Researcher: Which surface of the target, an oomycete BolA-like protein, does this antibody Fv cover?

Modeller: An acidic patch running into a loop, and a helix rich in glutamine and lysine. All structures and outcomes here are computed predictions, untested by experiment.

Researcher: The target is: MNVVTPAQLEAKIRQEIGAALVEAVELSDGCGSKFSLVVVHEGFEGQSLLERQRRVNDCLKEEMKQIHALQMKTWTPLQYKQKTQKKMPSSDTSELSREQ

The starting Fv is: VH: QVQLVQSGAEVKKPGSSVKVSCKASGYTFTSYDIHWVRQAPGQGLEWIGVIDPQEDLTAYNQKFKGRATITADKSTSTAYMELSSLRSEDTAVYYCARKVPDKKNPSVYLGVWGQGTLVTVSS VL: QIQLTQSPSSLSASVGDRVTITCSASSSISYLYWYQQKPGKAPKAWIYKTSNLQSGVPSRFSGSGSGTDYTLTISSLQPEDFATYYCQQRSDTYYTFGGGTKVEIK

Predicted complex (target, then binder):
């Protein structure tokens, strides 16, 4: 079984959840055991924090067999903009309008 | 059932303020953003702004920044939009609206609307 | 901020006519949304994500487009279709509506 990488996590979350933005950072020294995730998805609106986290964990259940620690932020686009002061990407996967 | 019920029509003089309420029921109020949209008589729809009631995060159409204030009261499940320094061109029906999630598509659209509140600004 | 320009602002058509409404964005957007509004009522979601019909919308309606240019088409206009149609975008947290296209009976 290959070591889990940030790119693998990002691709799987984008494909299965359809998130507008996914940023994964490995926090271990290339061992693939500790990660930090930011997942931004309009469909998180209407879901509690626990439901959002469960949704991401279910998406990654095979990868979670190798991951010892996973920190995650599961935000709506409004939350992302206001918490980070960053604009959302305007790609085909983005459904969000930028506020200046 | 999900509902947004707005306060009644108001008549205001130029230079005053108006505060429109939007009471939500049938869902967890803090789970969805509330959008405010207005429509002047015979005119199109104009987005004013949005509030995340969970965290009191707001965003505004730049046209209204400085005059519009959107707030939420979690204890009463009510969102408010206050517009100050009213002018005759602020005469409009003001709507609150909420997005509807779609399980097949992660995109949502404004699918639940309040009944509208007519605000008339006249001397 | 992205502006949406709808064309035409109004049109008169007969029952059975093919009607096309355009919506042009000032810069590229990912998806466009359409709302139908009848007098005295709040807007109703009509087409979402450019081409998907909302539940209950007749198949004579269609949406298409990409980038900056989008259309709503009614293949054979019916009496219940006389309304004002608005396009809407949200490429960031900022929502923008088009100016509306009023479809009237001739």
């Amino acid at each position: 079984m290959n070591v889990v990488t940030p790119a693998q996590l990002e691709a799987k979350i984008r494909q299965e959840i359809g998130a507008a933005l996914v940023e994964a950072v490995e926090l271990s020294d290339g061992c693939g055991s500790k990660f930090s995730l930011v997942v931004v998805h309009e469909g998180f609106e209407g879901q509690s924090l626990l439901e959002r986290q469960r949704r991401v964990n279910d998406c990654l259940k095979e990868e979670m067999k190798q991951i010892h620690a996973l920190q995650m932020k599961t935000w709506t686009p409004l939350q992302y903009k206001q918490k980070t002061q960053k604009k959302m990407p305007s790609s085909d996967t983005s459904e969000l309008s930028r506020e200046q | 059932q999900v509902q947004l019920v707005q306060s009644g029509a108001e008549v205001k003089k130029p230079g005053s303020s108006v505060k429109v309420s939007c009471k939500a029921s049938g869902y967890t109020f803090t789970s969805y953003d509330i959008h405010w949209v207005r429509q002047a008589p015979g005119q199109g729809l104009e987005w004013i702004g949005v509030i995340d009631p969970q965290e009191d995060l707001t965003a505004y159409n730049q046209k209204f920044k400085g005059r519009a204030t959107i707030t939420a009261d979690k204890s009463t499940s009510t969102a408010y939009m206050e517009l100050s320094s009213l002018r005759s061109e602020d005469t409009a029906v003001y709507y609150c609206a909420r997005k509807v999630p779609d399980k097949k598509n992660p995109s949502v659209y404004l699918g639940v609307w309040g009944q509208g509140t007519l605000v008339t600004v006249s001397s | 901020q992205i502006q949406l320009t709808q064309s035409p602002s109004s049109l008169s058509a007969s029952v059975g006519d093919r009607v096309t409404i355009t919506c042009s964005a000032s810069s590229s957007i990912s998806y466009l949304y359409w709302y139908q509004q009848k007098p005295g009522k709040a807007p109703k979601a009509w087409i979402y994500k450019t081409s998907n019909l909302q539940s209950g919308v007749p198949s004579r309606f269609s949406g298409s487009g990409s980038g900056t240019d989008y259309t709503l088409t009614i293949s054979s206009l019916q009496p219940e279709d006389f309304a004002t149609y608005y396009c809407q975008q949200r490429s960031d947290t900022y929502y923008t509506f088009g100016g509306g296209t009023k479809v009237e009976i001739k």

Modeller: Numbering is sequential along each chain. Binder residues carry VH or VL, and all others are the target's. The baseline is the best design so far.

Researcher: The first trial is VH S31→K/VH D52→L. The serine lies against G46, hydrogen-bonding backbone to backbone, and the aspartate hydrogen-bonds to Q79. Does this strengthen or weaken the complex?

Modeller: It is predicted to weaken it greatly, leaving no reliable pose. Leucine's side chain cannot hydrogen-bond to Q79, a plausible cause, though the lysine may contribute.

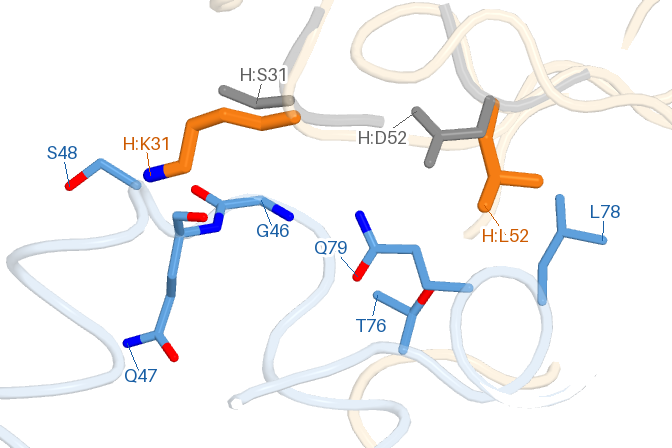
VH S31→K/VH D52→L on the baseline pose near G46 and Q79, with old side chains gray, new ones orange and target residues blue. The close-ups each come from a single predicted structure, whose polar contacts are dashed; the text counts only contacts that most of the models share.

Researcher: In VH Y109→I/VL Y31→K, neither tyrosine steadily touches the target. Should I worry about binding?

Modeller: No, predicted binding improves, making this the baseline. The pose shifts, VL K31 grazes E95, and VH L57 gains contact with K83, while VH I109 has no steady partner. Attraction between lysine and glutamate may help, but neither substitution can take sole credit.

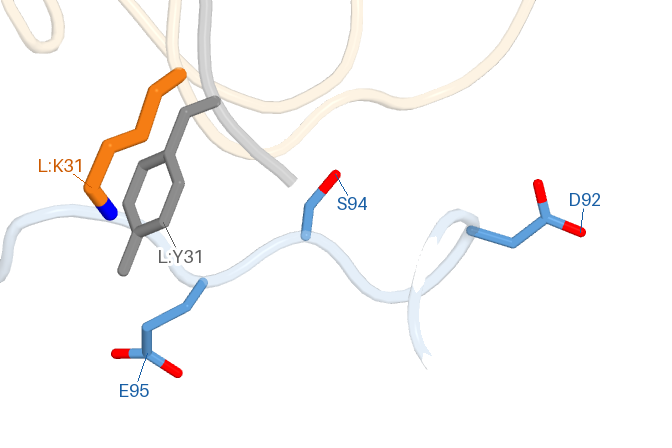
VL Y31→K near the target's D92, S94 and E95.

Researcher: What is the impact of VH S31→N/VL R90→Y? The serine meets G46, and the arginine forms a salt bridge with E42.

Modeller: Modelled binding strength is about the same, so the baseline stays. VH N31 keeps the G46 contacts, and VL Y90 packs against and hydrogen-bonds to E42, though VH E55 loses its bond to Q79. Apparently a neutral donor can also serve E42.

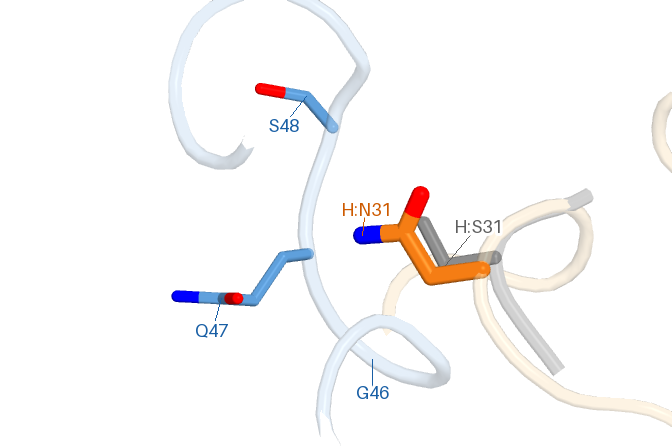
VH S31→N beside G46, Q47 and S48.

Researcher: How should VH D52→F/VL S30→N rank against the baseline? The aspartate bonds to Q79, and the serine brushes S94 and E95.

Modeller: Far below it in the predictions, with no dependable placement. Both hydrophobic replacements of VH D52 fare badly, suggesting that Q79 needs a polar partner, although neither comes alone.

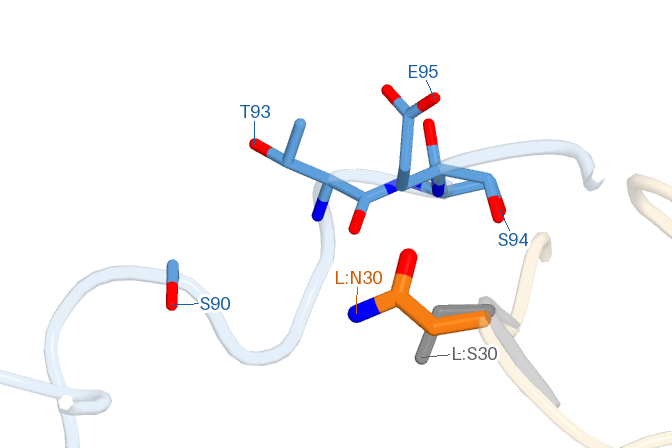
VL S30→N on the baseline pose near S94 and E95.

Researcher: VH V50→F/VL S30→Y replaces a valine resting against L78 and that same serine. Is the complex stronger or weaker?

Modeller: Much weaker, as computed, and its geometry is uncertain. Phenylalanine may overfill the space beside L78. However, both variants changing VL S30 fall sharply, so that position could matter too.

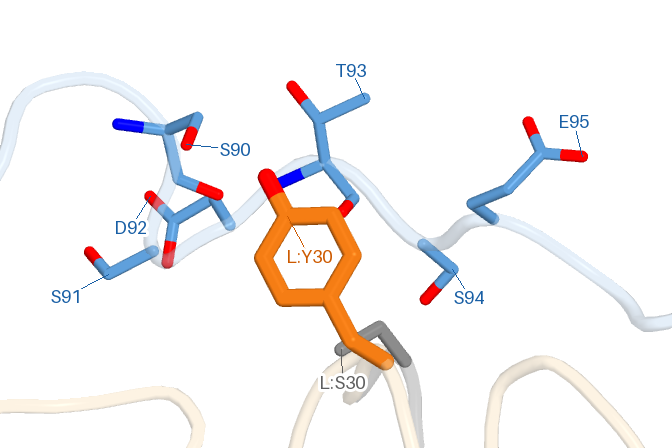
VL S30→Y on the baseline pose near T93, S94 and E95.

Researcher: With VH D33→Y/VH K103→S, the aspartate sits against E45 and bonds to it through the backbone, despite their like charges. The lysine skims Q47 and R55. Is there cause for concern?

Modeller: Yes, binding is predicted to worsen greatly, and no trustworthy arrangement emerges. Any relief of repulsion may be outweighed by tyrosine's bulk or the loss of the lysine.

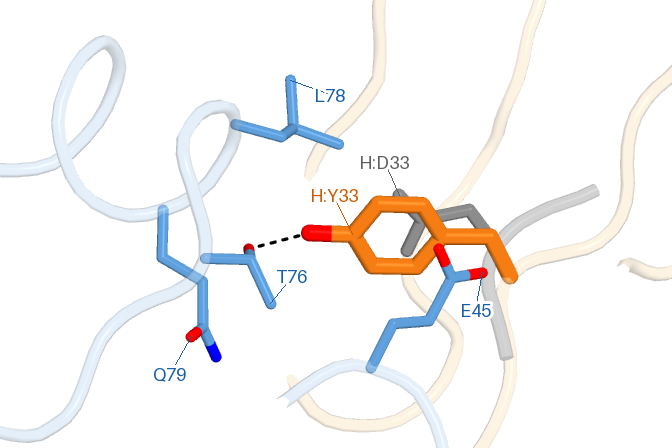
VH D33→Y with E45, T76, L78 and Q79.

Researcher: Take VL I29→N/VL D92→Q. The isoleucine lacks a steady contact. The aspartate has a salt bridge and backbone hydrogen bond with K81, lies against K81 and K87, and bonds to M88's backbone. What is the effect?

Modeller: Predicted binding is essentially unchanged, and the baseline stays. VL N29 grazes S91 and L96. VL Q92 loses K81 but rests against K87 and M88 and keeps the M88 bond, so the salt bridge may be dispensable.

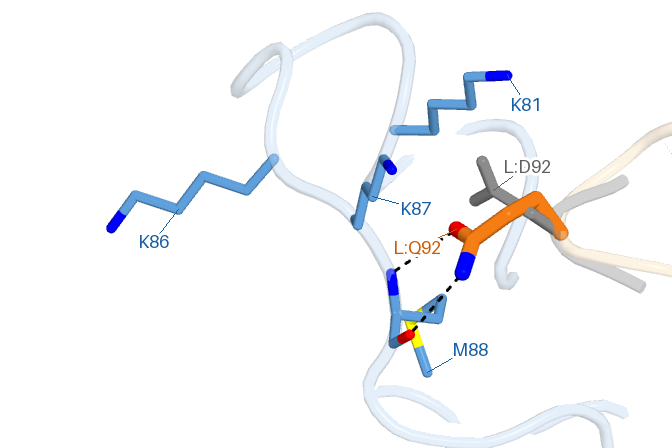
VL D92→Q among K81, K87 and M88.

Researcher: Where does VH Y32→H/VH L57→Y rank? The tyrosine covers E45 and G46, and the leucine lies along Q79, Q82 and K83.

Modeller: Below the baseline in predicted binding, with new contacts too uncertain to describe. Histidine may cover the loop less well, or tyrosine may crowd the helix.

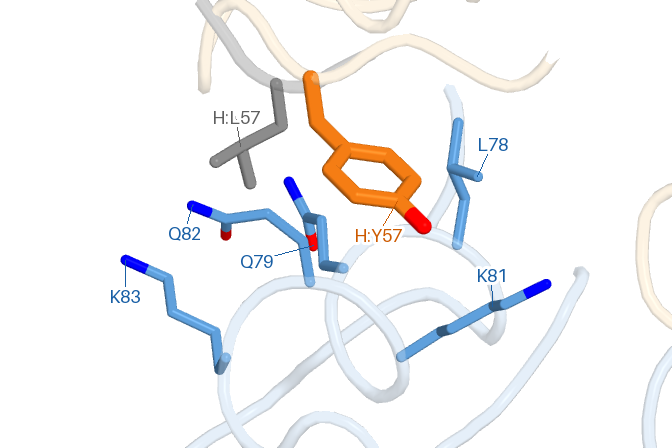
VH L57→Y beside Q79, Q82 and K83.

Researcher: In VH K99→S/VH V108→Y, the lysine forms salt bridges with E42 and E45, while the valine just reaches E42. Does the complex gain or lose strength?

Modeller: It is predicted to lose a great deal, without settling into a clear pose. Serine has neither the charge nor the reach to span those glutamates, a likely cause, though the added ring could also interfere.

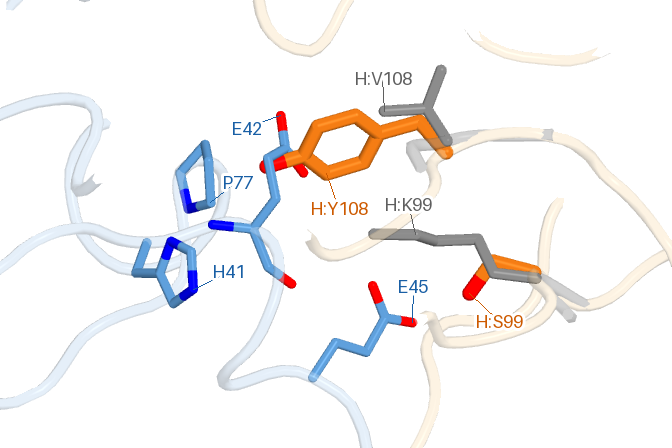
VH K99→S/VH V108→Y on the baseline pose near E42 and E45.

Researcher: VL K31→Y/VL D92→E changes the lysine near E95 and the aspartate contacting K81, K87 and M88. Should that worry me?

Modeller: Yes, binding is expected to worsen. The restored tyrosine brushes the target's D92 and E95. VL E92 keeps the K81 salt bridge and K87 contact but loses the other K81 contacts and the M88 bond. Since glutamine keeps that bond and ranks level, it may matter more than charge, although the reversion could equally explain the drop.

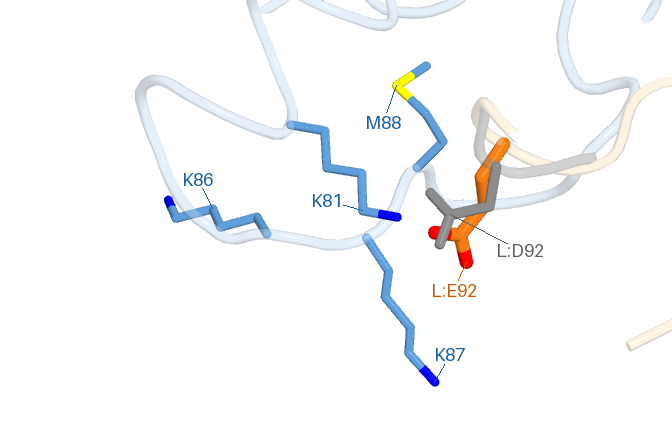
VL D92→E with K81, K87 and M88.

Researcher: What does VH K99→S/VL I29→L do to binding? The lysine pairs with E42 and E45, and the isoleucine has no regular partner.

Modeller: Computed binding strength falls sharply, and the Fv cannot be placed reliably. VH K99→S fares badly with different companions, which points more firmly to the lysine.

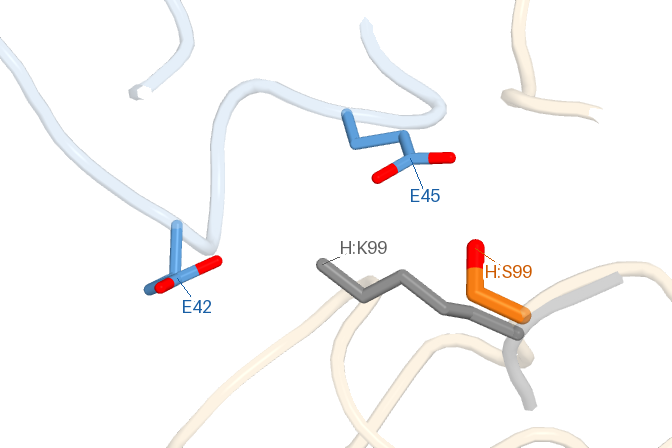
VH K99→S on the baseline pose beside E42 and E45.

Researcher: How does VL R90→H/VL D92→Y compare with the baseline? The arginine pairs with E42, and the aspartate meets K81, K87 and M88.

Modeller: It ranks far below in the predictions, with the interface unresolved. Histidine may be too short to reach E42 as arginine and tyrosine do, or the new ring may fit poorly near M88.

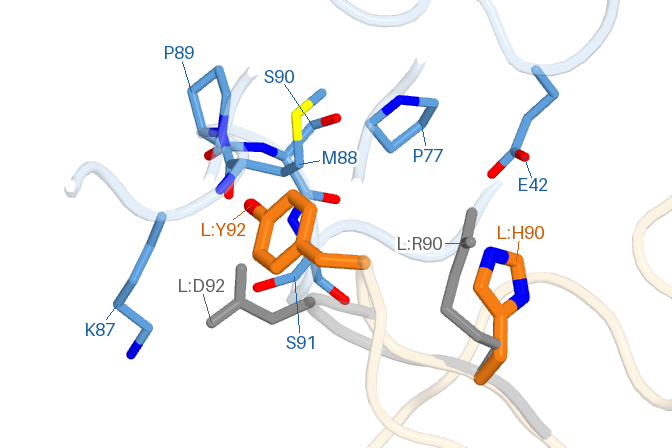
VL R90→H/VL D92→Y on the baseline pose near E42, K87 and M88.

Researcher: In VL Q54→E/VL T93→V, the glutamine has no steady contact, while the threonine touches L78 and K81 and hydrogen-bonds to the latter. Does this strengthen or weaken the complex?

Modeller: It is predicted to strengthen it greatly, and becomes the baseline. VL V93 nestles against P77 and K81 without that hydrogen bond, and VL E54 has no steady partner. VH L57 loses K83, and VL D92 loses its backbone bond to K81. Valine may suit the proline ring and lysine's hydrocarbon stem, but the contacts don't explain so large a gain, and the glutamate may contribute.

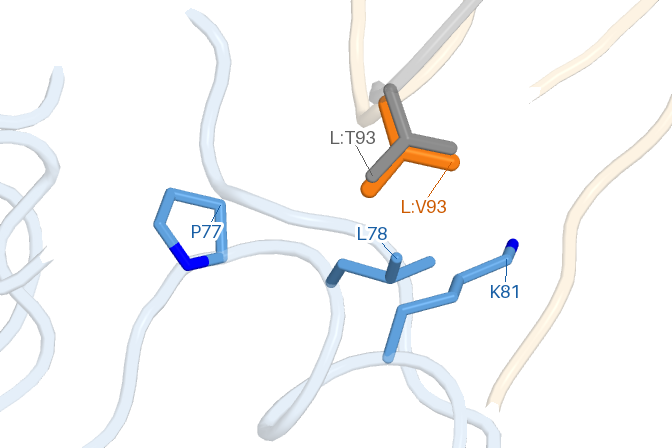
VL T93→V beside P77, L78 and K81.

Researcher: VH Y32→N/VH S107→N replaces the tyrosine over E45 and G46 and a serine grazing E42. Need I be concerned?

Modeller: Yes, modelled binding worsens. VH N32 touches E45 but not G46, VH N107 has no steady contact, and VH K99 stops packing against E45. As with histidine, a smaller replacement for tyrosine may leave the loop less covered, though neither change is isolated.

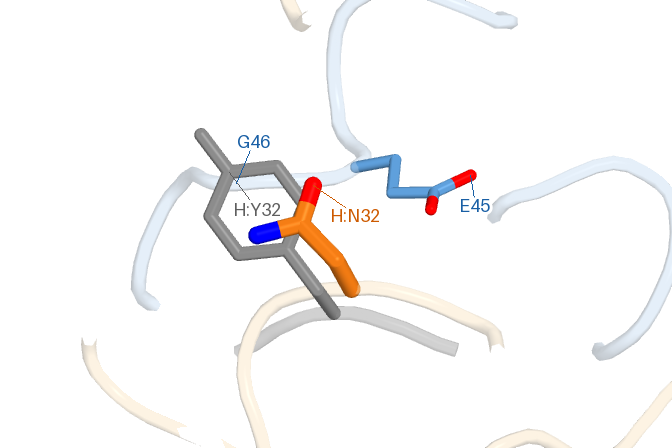
VH Y32→N next to E45 and G46.

Researcher: What is the impact of VH L57→W/VL D92→L? The leucine lies along Q79 and Q82, and the aspartate contacts K81, K87 and M88.

Modeller: Predicted binding strength drops steeply, leaving the pose in doubt. Tryptophan may crowd the helix, and leucine's side chain cannot bond to M88's backbone. Either could be responsible.

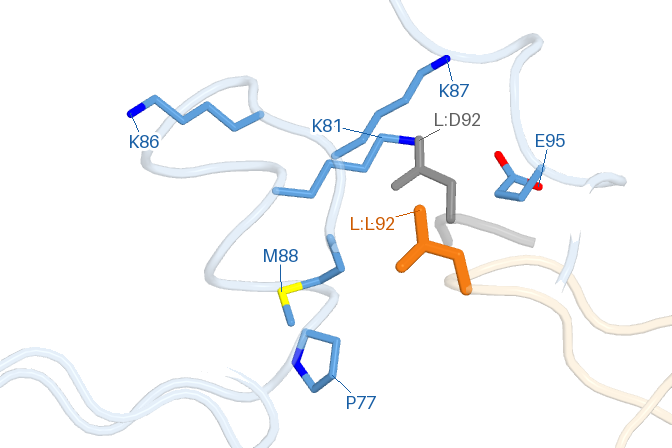
VL D92→L near K81, K87 and M88.

Researcher: Which design is best overall?

Modeller: The one carrying VH Y109→I/VL Y31→K/VL Q54→E/VL T93→V. It is predicted to bind far better than the start, with moderate confidence in its interface.

Its sequence is: VH: QVQLVQSGAEVKKPGSSVKVSCKASGYTFTSYDIHWVRQAPGQGLEWIGVIDPQEDLTAYNQKFKGRATITADKSTSTAYMELSSLRSEDTAVYYCARKVPDKKNPSVILGVWGQGTLVTVSS VL: QIQLTQSPSSLSASVGDRVTITCSASSSISKLYWYQQKPGKAPKAWIYKTSNLESGVPSRFSGSGSGTDYTLTISSLQPEDFATYYCQQRSDVYYTFGGGTKVEIK

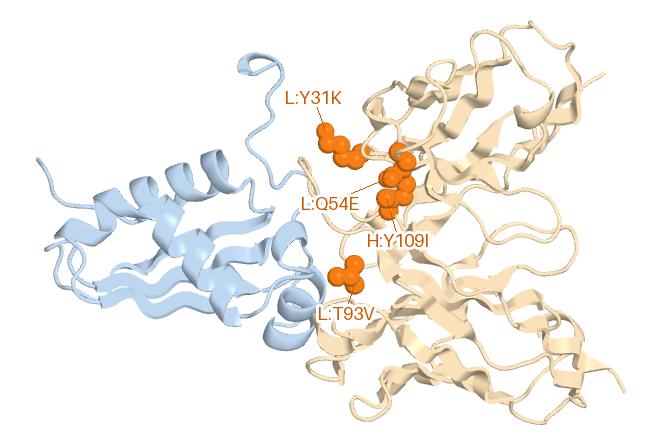
The final complex, with the target pale blue, the binder pale orange and side chains differing from the start as orange spheres.

Researcher: What does this target want from a binder?

Modeller: At the acidic patch, the predictions favor a positive VH K99 by E42 and E45, a long hydrogen-bond donor like VL R90 for E42, and the ring of VH Y32 over E45 and G46. Along the helix, they favor polar VH D52 facing Q79 and modest aliphatic side chains: VH V50 on L78, VH L57 on Q79 and Q82, and VL V93 on P77 and K81. VL D92, or glutamine there, supplies the bond to M88's backbone.

Because the substitutions come in pairs, each preference is an inference. Still, the predictions argue against removing the charge of VH K99, making VH D52 or VL D92 hydrophobic, or putting large rings in place of VH D33, VH V50 or VH L57.